The target is a GST N-terminal domain-containing protein from Marispirochaeta.

Target sequence: MAKERERSWKIMFDYVDFQHREGSIKDRELKLFALSTCGFCKKAMAFLEENNLDYEYIFVDLIDSEVKNKIKADFEKRFEKKMLFPTLIVDDEEFLVGFIKFYWQKLAA

Starting antibody Fv, with VH and VL each numbered sequentially: VH: QVQLQESGPGLVKPSQTLSLTCSFSGFDLKRKFYAFGWIRQPSGKGLEWLAHIDDSGITLYNPSLKSRLTISKDTSKNQVSLKITSVTAADTAVYFCAHLDFGIAAFDYWGQGTLVTVSS VL: DIQMTQSTSSLSASVGDRVTITCRASQSVGNLLNWYQQKPGKAVKLLIYYADELQSGVPSRFSGSGSGTDYTLTISSLQQEDFATYFCQQYFNSSPTFGQGTKLEIK

Modelled complex:
């Protein structure tokens, strides 16, 4: 029904200046929150790229502290969990913490 | 009120198939990215992860035991089951069912365990 | 497989003591390191996830720390109900694995 589409959650993090990594697989909207010095985050990015997944990312440690704090607050309000790194948000509905290949494989299927 | 309860045979003879059932309730199954799994503990020893099955039915098995394990779920009965074929005395353990929350990457809720003894 | 080693299998302490339990991974686990409490005949209880995040309902005297390969669980003032076995566990990459446990006993 057309009226059921209207009240979907506002696009999360529309104030964030995400970097984009083009991939041929665009089945889901993927937003990666990472730290620039985190090797685990780099493994997550490598996985997404190796599997041709389209995604956006931001290094939260490299942005203005006011924006960083808003990101963490908005995440906690939506998911009732503290944001940990890396976090991958899937379709603004679900999130994955860390890089666990078993669950990330579902994104490429 | 989340709950997990293991049910098992208590005693199994060598070479037979061990079957375990976990009944669960109180979990928000509308969320995605979770699993139910099995962990065992031989007497006086540590914990050994066996398998888990996720919300979509995708399975992962401990590689050293994979040929003997089958995990399945019946969402209509809120149950997850494990079979272990060709059991020996080494399979004597307390068997735990646990919920894995991928949002925190941890086994956040466990059952109390059920003892299975393999004895001739 | 990533091996988790708890070098102390048994530890004696008194109520009120500060207790530290250590865990070493065979390779870096990216802070995907959890701590669990086990008492005989009871369900295992998650205490700490992601190395230092306290699980809901767990007393604040429990804390976790560490990074890379070396992690610790600390109980700042030991209570009678804290005598139990403590396990670390990783889920970095492929399969979850557990440390062999540290049993905390009354001195």
């Amino acid at each position: 029904m057309a009226k059921e589409r209207e009240r979907s959650w506002k696009i999360m993090f529309d104030y964030v200046d995400f970097q984009h990594r083009e991939g041929s697989i665009k089945d889901r909207e993927l937003k990666l929150f990472a730290l620039s010095t985190c090797g685990f985050c780099k493994k997550a990015m490598a996985f997404l790229e190796e599997n041709n997944l389209d995604y956006e990312y931001i290094f939260v440690d490299l942005i203005d502290s006011e924006v960083k704090n808003k990101i963490k607050a908005d995440f906690e309000k939506r998911f009732e969990k503290k944001m940990l790194f890396p976090t991958l948000i899937v379709d603004d509905e679900e999130f994955l913490v860390g890089f666990i290949k078993f669950y990330w494989q579902k994104l490429a299927a | 009120q989340v709950q997990l309860q293991e049910s098992g045979p208590g005693l199994v003879k060598p070479s037979q198939t061990l079957s375990l059932t976990c009944s669960f309730s109180g979990f928000d199954l509308k969320r995605k990215f979770y699993a139910f799994g099995w962990i065992r503990q031989p007497s006086g020893k540590g914990l050994e992860w066996l398998a888990h099955i996720d919300d979509s039915g995708i399975t992962l098995y401990n590689p050293s035991l994979k040929s003997r394990l089958t995990i399945s779920k019946d969402t209509s009965k809120n149950q997850v089951s494990l079979k272990i074929t060709s059991v020996t005395a080494a399979d004597t353990a307390v068997y735990f069912c646990a919920h894995l929350d991928f949002g925190i990457a941890a086994f956040d809720y466990w059952g109390q365990g059920t003892l299975v003894t393999v004895s001739s | 497989d990533i091996q988790m080693t708890q070098s102390t299998s048994s530890l004696s302490a008194s109520v009120g003591d500060r207790v530290t339990i250590t865990c070493r991974a065979s390779q870096s686990v990216g802070n995907l390191l959890n701590w669990y409490q086990q008492k005989p005949g009871k369900a295992v209880k998650l205490l700490i996830y992601y190395a230092d995040e306290l699980q809901s309902g767990v007393p604040s005297r429990f804390s976790g720390s560490g990074s890379g390969t070396d992690y610790t669980l600390t109980i700042s003032s030991l209570q009678q109900e804290d005598f139990a076995t403590y396990f670390c566990q990783q889920y970095f990459n492929s399969s979850p694995t557990f440390g062999q446990g540290t049993k905390l006993e009354i001195k």

Nothing here rests on a binding measurement; every structure and every effect is a prediction.

Trial 1 makes two swaps in CDR-H2, VH D54A/T59V, and computed binding goes down. In the starting design, VH Asp54 forms a salt bridge with the target's Lys106, while VH Thr59 only grazes the target's Phe102. The variant cannot be placed on the target with confidence, so its new contacts are unknown. Alanine has no charge to offer a lysine, which makes the missing bridge a plausible cause, but the two swaps arrive together and neither can be blamed alone.

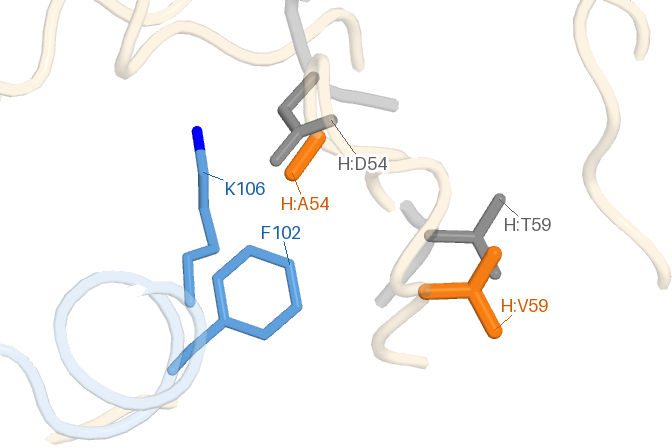
VH D54A/T59V beside target Phe102 and Lys106, with old side chains in gray, new ones in orange and target residues in blue. These views use one predicted model apiece and draw its polar contacts as dashes; the text counts only contacts that most of the models share.

Trial 2, VL F92Y in CDR-L3, leaves predicted binding about the same. The phenylalanine rests against the target's Phe40, and tyrosine keeps that contact while adding a hydrogen bond to target Lys43. Elsewhere, hydrogen bonds appear from VH Gly103 to target Val97 and from VL Tyr91 to target Tyr103, but some packing is lost, along with the salt bridge between VL Glu53 and target Lys82. The gains and losses may simply cancel, and the swap is not kept.

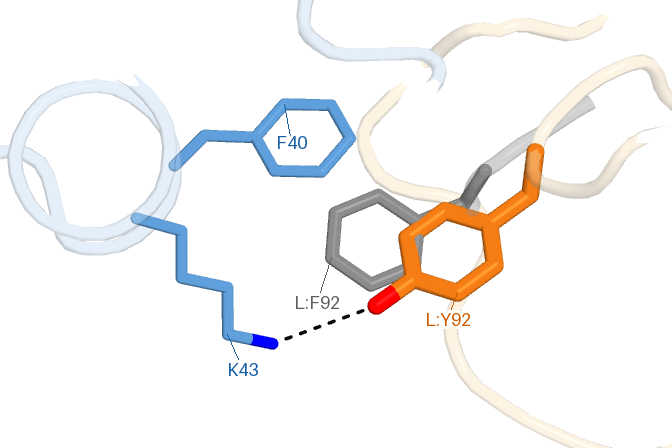
VL F92Y with target Phe40 and Lys43.

In trial 3, the CDR-H1 swap VH R31Y is expected to hurt binding. Arginine here makes a salt bridge with the target's Glu94. Tyrosine can donate a hydrogen bond, but it cannot supply the positive charge that complements a glutamate. That is a likely reason for the drop, although there is no reliable model of where the ring goes.

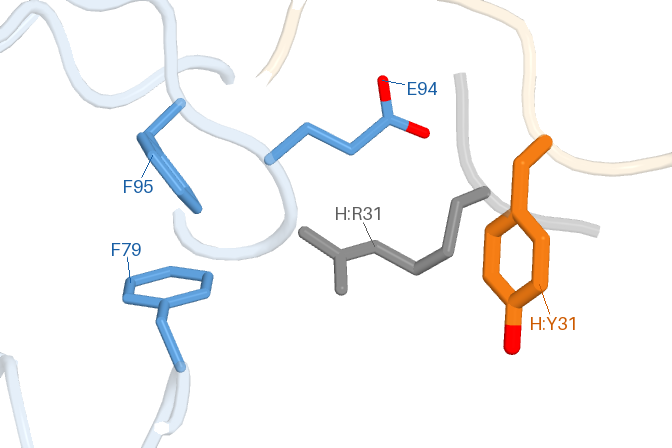
VH R31Y near target Phe79, Glu94 and Phe95.

Trial 4 tries VH D54K, and the predicted effect is strongly negative. The aspartate that pairs with target Lys106 becomes a lysine itself, so an attraction presumably turns into a repulsion, with a longer side chain to accommodate as well. No dependable structure emerges to confirm this. Still, it fits the smaller loss in trial 1, where the charge is only removed.

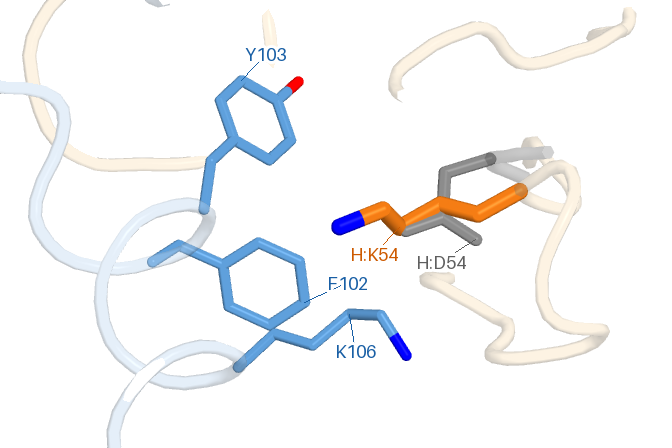
VH D54K with target Phe102, Tyr103 and Lys106.

With VH R31L, trial 5 is predicted to diminish binding. Leucine retains some of arginine's greasy stalk but has nothing to replace the salt bridge to target Glu94, and the way this variant docks is uncertain. An aromatic and an aliphatic replacement have now both fallen short, which suggests that this position benefits from the charged tip.

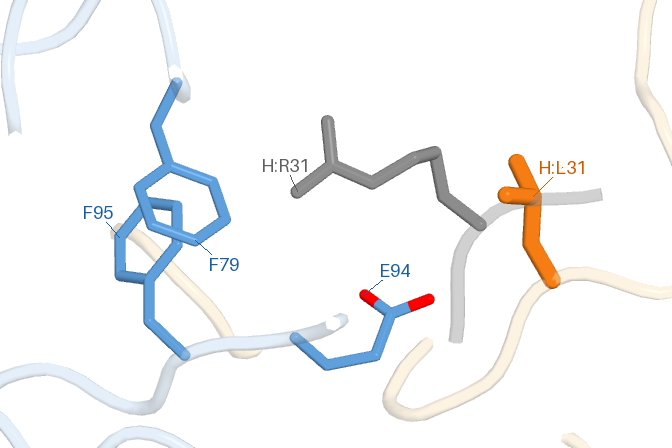
VH R31L near target Phe79, Glu94 and Phe95.

Trial 6 introduces VH F33D in CDR-H1, and computed binding falls. VH Phe33 nestles among the target's Val90, Glu94, Leu96 and Lys106. The aspartate's position is unresolved, but its chemistry looks ill suited: it is too short to cover the same nonpolar surface, and it would bring a negative charge close to the target's glutamate.

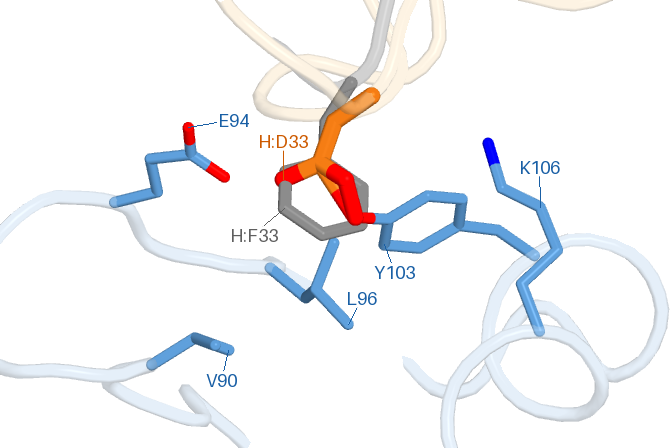
VH F33D among target Val90, Glu94, Leu96, Tyr103 and Lys106.

Trial 7, VH S56Y in CDR-H2, is expected to hurt binding badly. The small serine hydrogen-bonds to target Lys106. Tyrosine also has a hydroxyl, but carries it much farther out, on a rigid ring. With no trustworthy complex to inspect, crowding around the lysine is a reasonable guess at the cause.

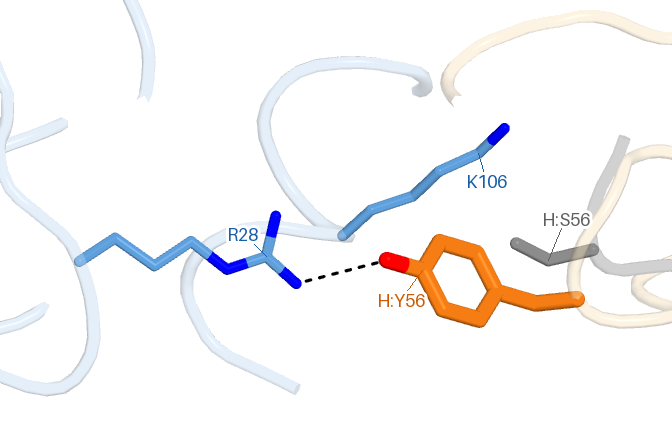
VH S56Y with target Arg28 and Lys106.

In trial 8, VH A35V in CDR-H1 sends computed binding sharply down. The alanine has no consistent contact with the target, and the valine variant yields no convincing arrangement, so contacts do not explain the result. One possibility is that a branched side chain disturbs the packing that supports the antibody's loops.

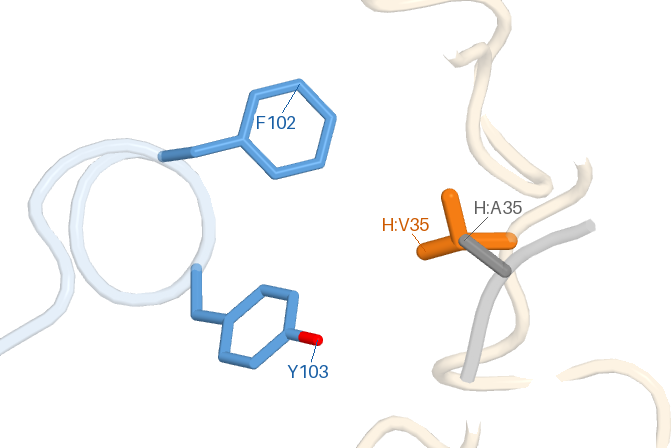
VH A35V with target Phe102 and Tyr103.

Trial 9 makes the CDR-H2 swap VH D55T, which is predicted to boost binding greatly. The aspartate's salt bridge to target Lys106 gives way to a hydrogen bond from threonine. That sounds like a poor trade, but the neighboring CDR-H1 loop changes too: VH Arg31 now packs against target Glu94, and backbone hydrogen bonds form between VH Lys32 and target Lys106 and between VH Phe33 and target Glu94. In exchange, VH Lys32 stops packing against that glutamate, and VL Leu32 leaves target Gly98.

With VH Asp54 next door, a second negative charge may be unnecessary, and a neutral partner for the lysine may let both loops settle more favorably. This variant replaces the starting design as the best design so far.

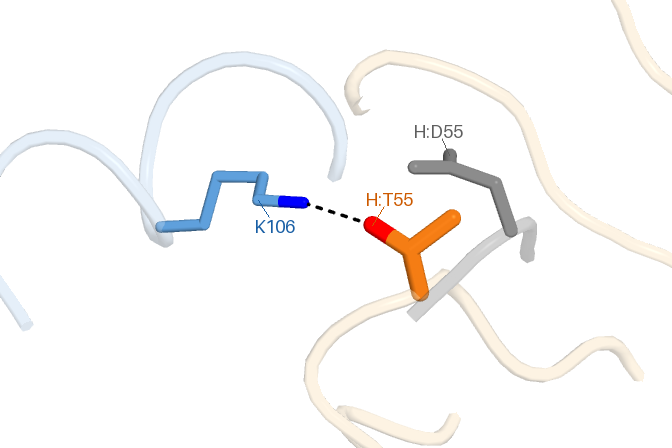
VH D55T beside target Lys106.

Trial 10 adds VH L60N, in CDR-H2, to that design, and the predicted effect is neutral. Leucine lies against the target's Phe102, and asparagine does the same, with no changes elsewhere. The position apparently accepts a polar side chain of similar size. Leucine stays.

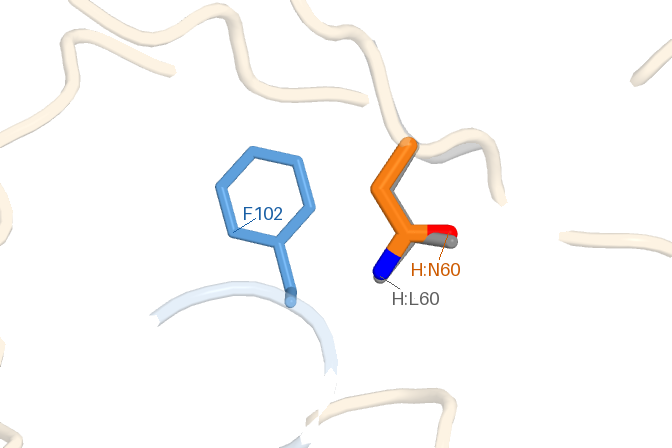
VH L60N beside target Phe102.

Computed binding also holds steady in trial 11, the CDR-L1 swap VL L32V. In the best design so far, this leucine touches target Phe40 and Ile100. The shorter valine reaches only Phe40, while VL Tyr50 picks up a contact with target Gly98, perhaps making up the difference. The swap is not carried forward.

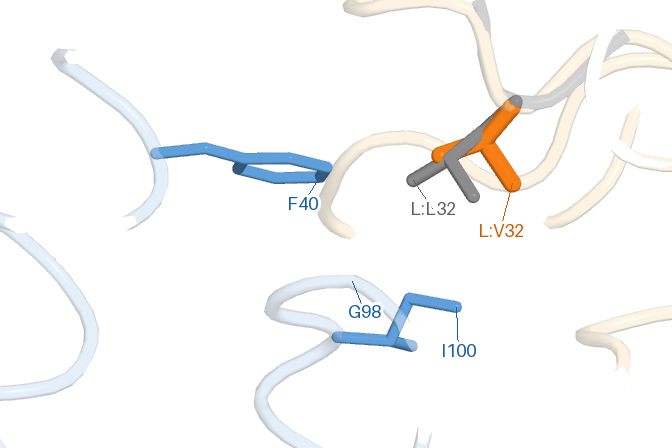
VL L32V with target Phe40, Gly98 and Ile100.

Trial 12 combines VH F33L/VL L32F, and the pair is predicted to diminish binding severely. At VH position 33, leucine keeps the backbone hydrogen bond to target Glu94 and most of the ring's neighbors, but trades target Leu107 for Phe95. The new VL Phe32 stays on target Phe40 and exchanges Ile100 for Val97 and Gly98. Meanwhile, VL Tyr50 loses both its contact with target Val97 and its hydrogen bond to the backbone of target Phe85. The added ring may be displacing that tyrosine, though this trial cannot separate the two swaps.

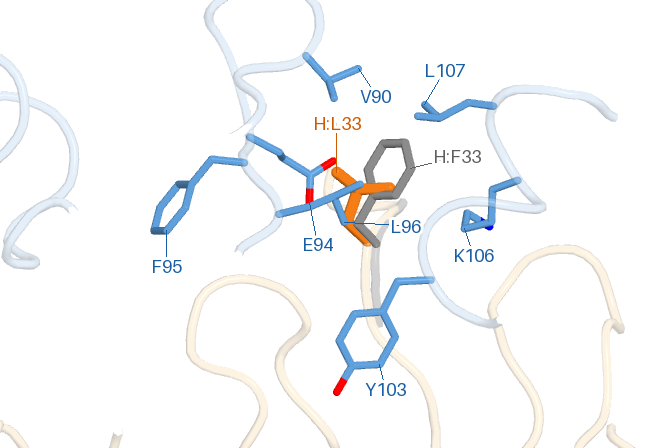
VH F33L among target Val90, Glu94, Phe95, Leu96, Tyr103, Lys106 and Leu107.

In trial 13, VL Y91Q in CDR-L3 is expected to help binding. Tyrosine lies against target Ile100 and Tyr103, whereas glutamine keeps only Tyr103. The gains appear nearby, where VH Ala35 now meets the target's Phe102 and VL Ser94 hydrogen-bonds to that residue's backbone. A slimmer, more flexible side chain may allow this target helix to sit more snugly between VH and VL. The swap joins VH D55T in the best design so far.

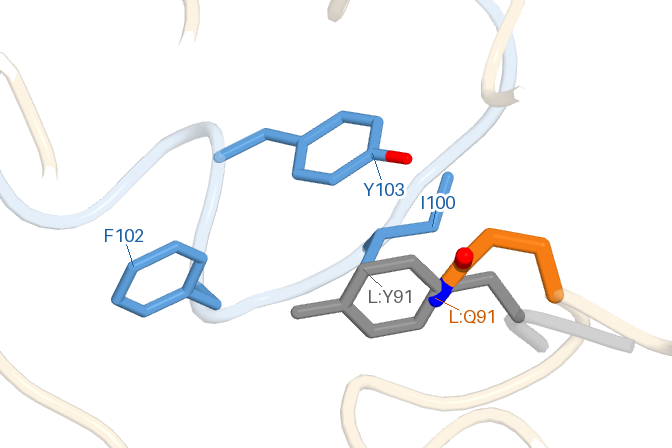
VL Y91Q with target Ile100, Phe102 and Tyr103.

Trial 14 brings in VH R31N/F33Y, and computed binding drops steeply. Asparagine still touches target Glu94 but cannot form arginine's salt bridge. Tyrosine preserves much of the phenylalanine's packing and adds a hydrogen bond to target Arg28, yet loses target Leu107 and the backbone hydrogen bond to Glu94. VH Lys32 loses its own backbone bond to that glutamate as well. The loop's hold on target Glu94 seems to loosen as a whole, though each swap's share is unknown.

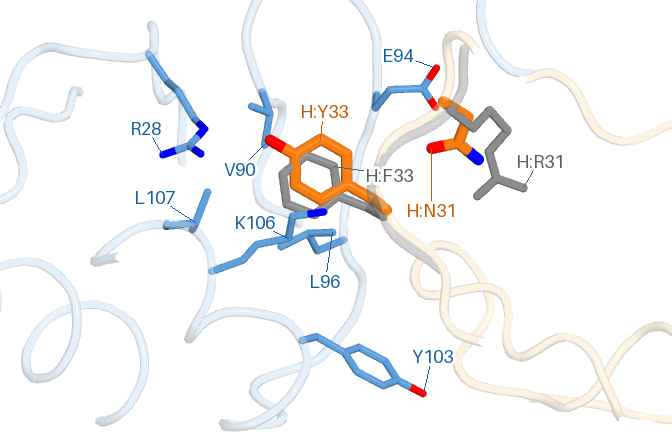
VH R31N/F33Y with target residues including Arg28, Glu94, Leu96, Lys106 and Leu107.

Trial 15 takes VH F33L alone, and the predicted effect is negative. As in trial 12, leucine gains target Phe95 and gives up Leu107, and here VH Ser56 also loses its hydrogen bond to target Lys106. Being hydrophobic is apparently not enough, and the flat ring probably fills this site better. The loss is smaller than in trial 12, hinting that VL L32F adds harm there, although the two backgrounds differ at VL position 91.

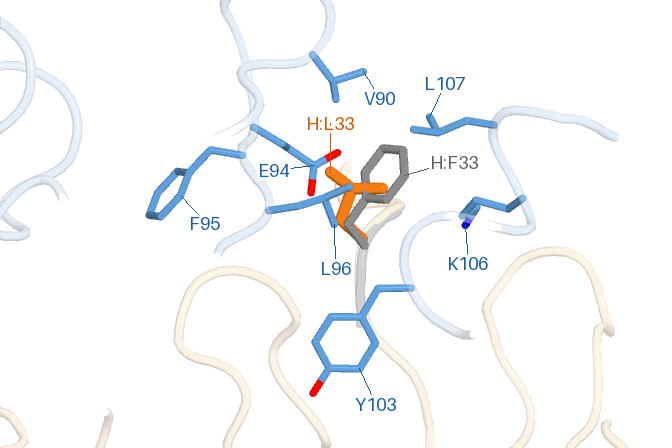
VH F33L surrounded by target Val90, Glu94, Phe95, Leu96, Tyr103, Lys106 and Leu107.

In trial 16, VH L29S/G103M makes computed binding go up. VH position 29, in CDR-H1, has no lasting target contact as either leucine or serine. In CDR-H3, VH Gly103 only skims the target strand from Phe95 to Val97, while methionine lays its long side chain against target Glu94 and Phe95. VL gains contacts too: its Leu32, Tyr49 and Tyr50 meet target Val97, Lys81 and Lys82, respectively.

Some contacts go, namely the hydrogen bond from VH Ser56 to target Lys106, a backbone bond between VH Phe102 and target Val97, and VL Leu32's packing against target Phe40. The methionine offers the more visible explanation for the gain, but the serine could influence loop shape, and neither is tested alone. Both swaps are kept.

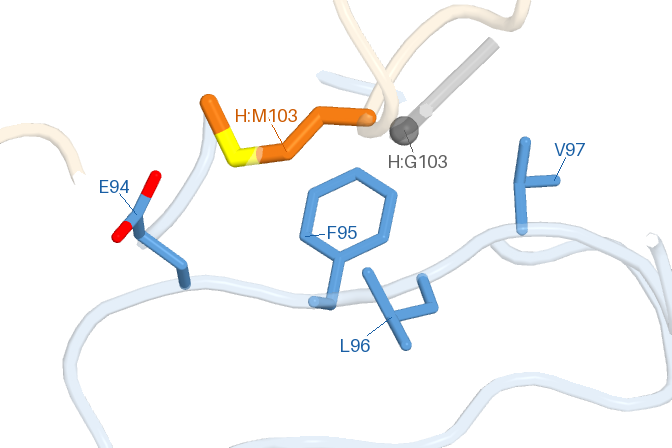
VH G103M alongside target Glu94, Phe95, Leu96 and Val97.

The best design overall carries VH L29S/D55T/G103M and VL Y91Q. Its predicted binding is far better than the starting design's, and its interface is modelled with confidence.

Final sequences: VH: QVQLQESGPGLVKPSQTLSLTCSFSGFDSKRKFYAFGWIRQPSGKGLEWLAHIDTSGITLYNPSLKSRLTISKDTSKNQVSLKITSVTAADTAVYFCAHLDFMIAAFDYWGQGTLVTVSS VL: DIQMTQSTSSLSASVGDRVTITCRASQSVGNLLNWYQQKPGKAVKLLIYYADELQSGVPSRFSGSGSGTDYTLTISSLQQEDFATYFCQQQFNSSPTFGQGTKLEIK

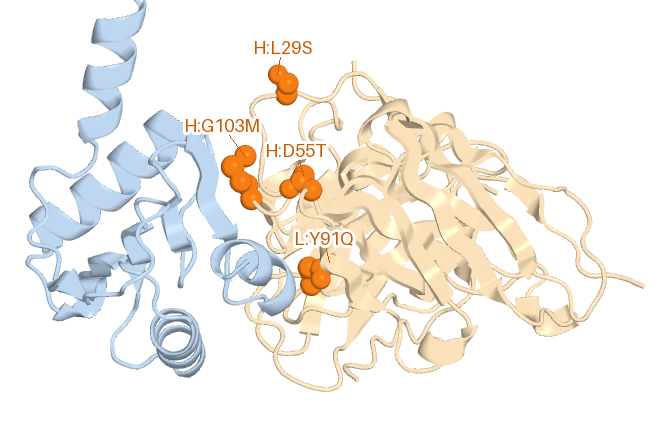
The whole final complex, with the target in pale blue, the binder in pale orange and side chains that differ from the start as orange spheres.

The predictions favor a binder that holds both the target strand from Glu94 to Val97 and the helix bearing Phe102, Tyr103 and Lys106. On the strand, they favor a positive charge at VH position 31 to pair with target Glu94, supported by backbone hydrogen bonds from the same loop. At VH position 33 they prefer phenylalanine, which spans strand and helix. Methionine at VH position 103 extends the strand contact and is favored at least in company with VH Ser29.

Around target Lys106, the preference is for compact polar side chains: aspartate at VH position 54, which ends up against target Phe102, neutral threonine at 55 and serine at 56. The helix's aromatic rings are met by VH Ala35, His52, Ile58 and Phe102, with glutamine preferred to tyrosine at VL position 91. Farther along, VL Phe92 covers target Phe40, VL Tyr50 lies on target Leu84 and Val97, and VL Asp52 and Glu53 pair with target Lys82.

There is some latitude for asparagine at VH position 60, valine at VL position 32 and tyrosine at VL position 92. What the predictions argue against is removing the charge at VH position 31, replacing the phenylalanine at VH position 33, putting a positive charge at VH position 54, or adding bulk at VH positions 35 and 56.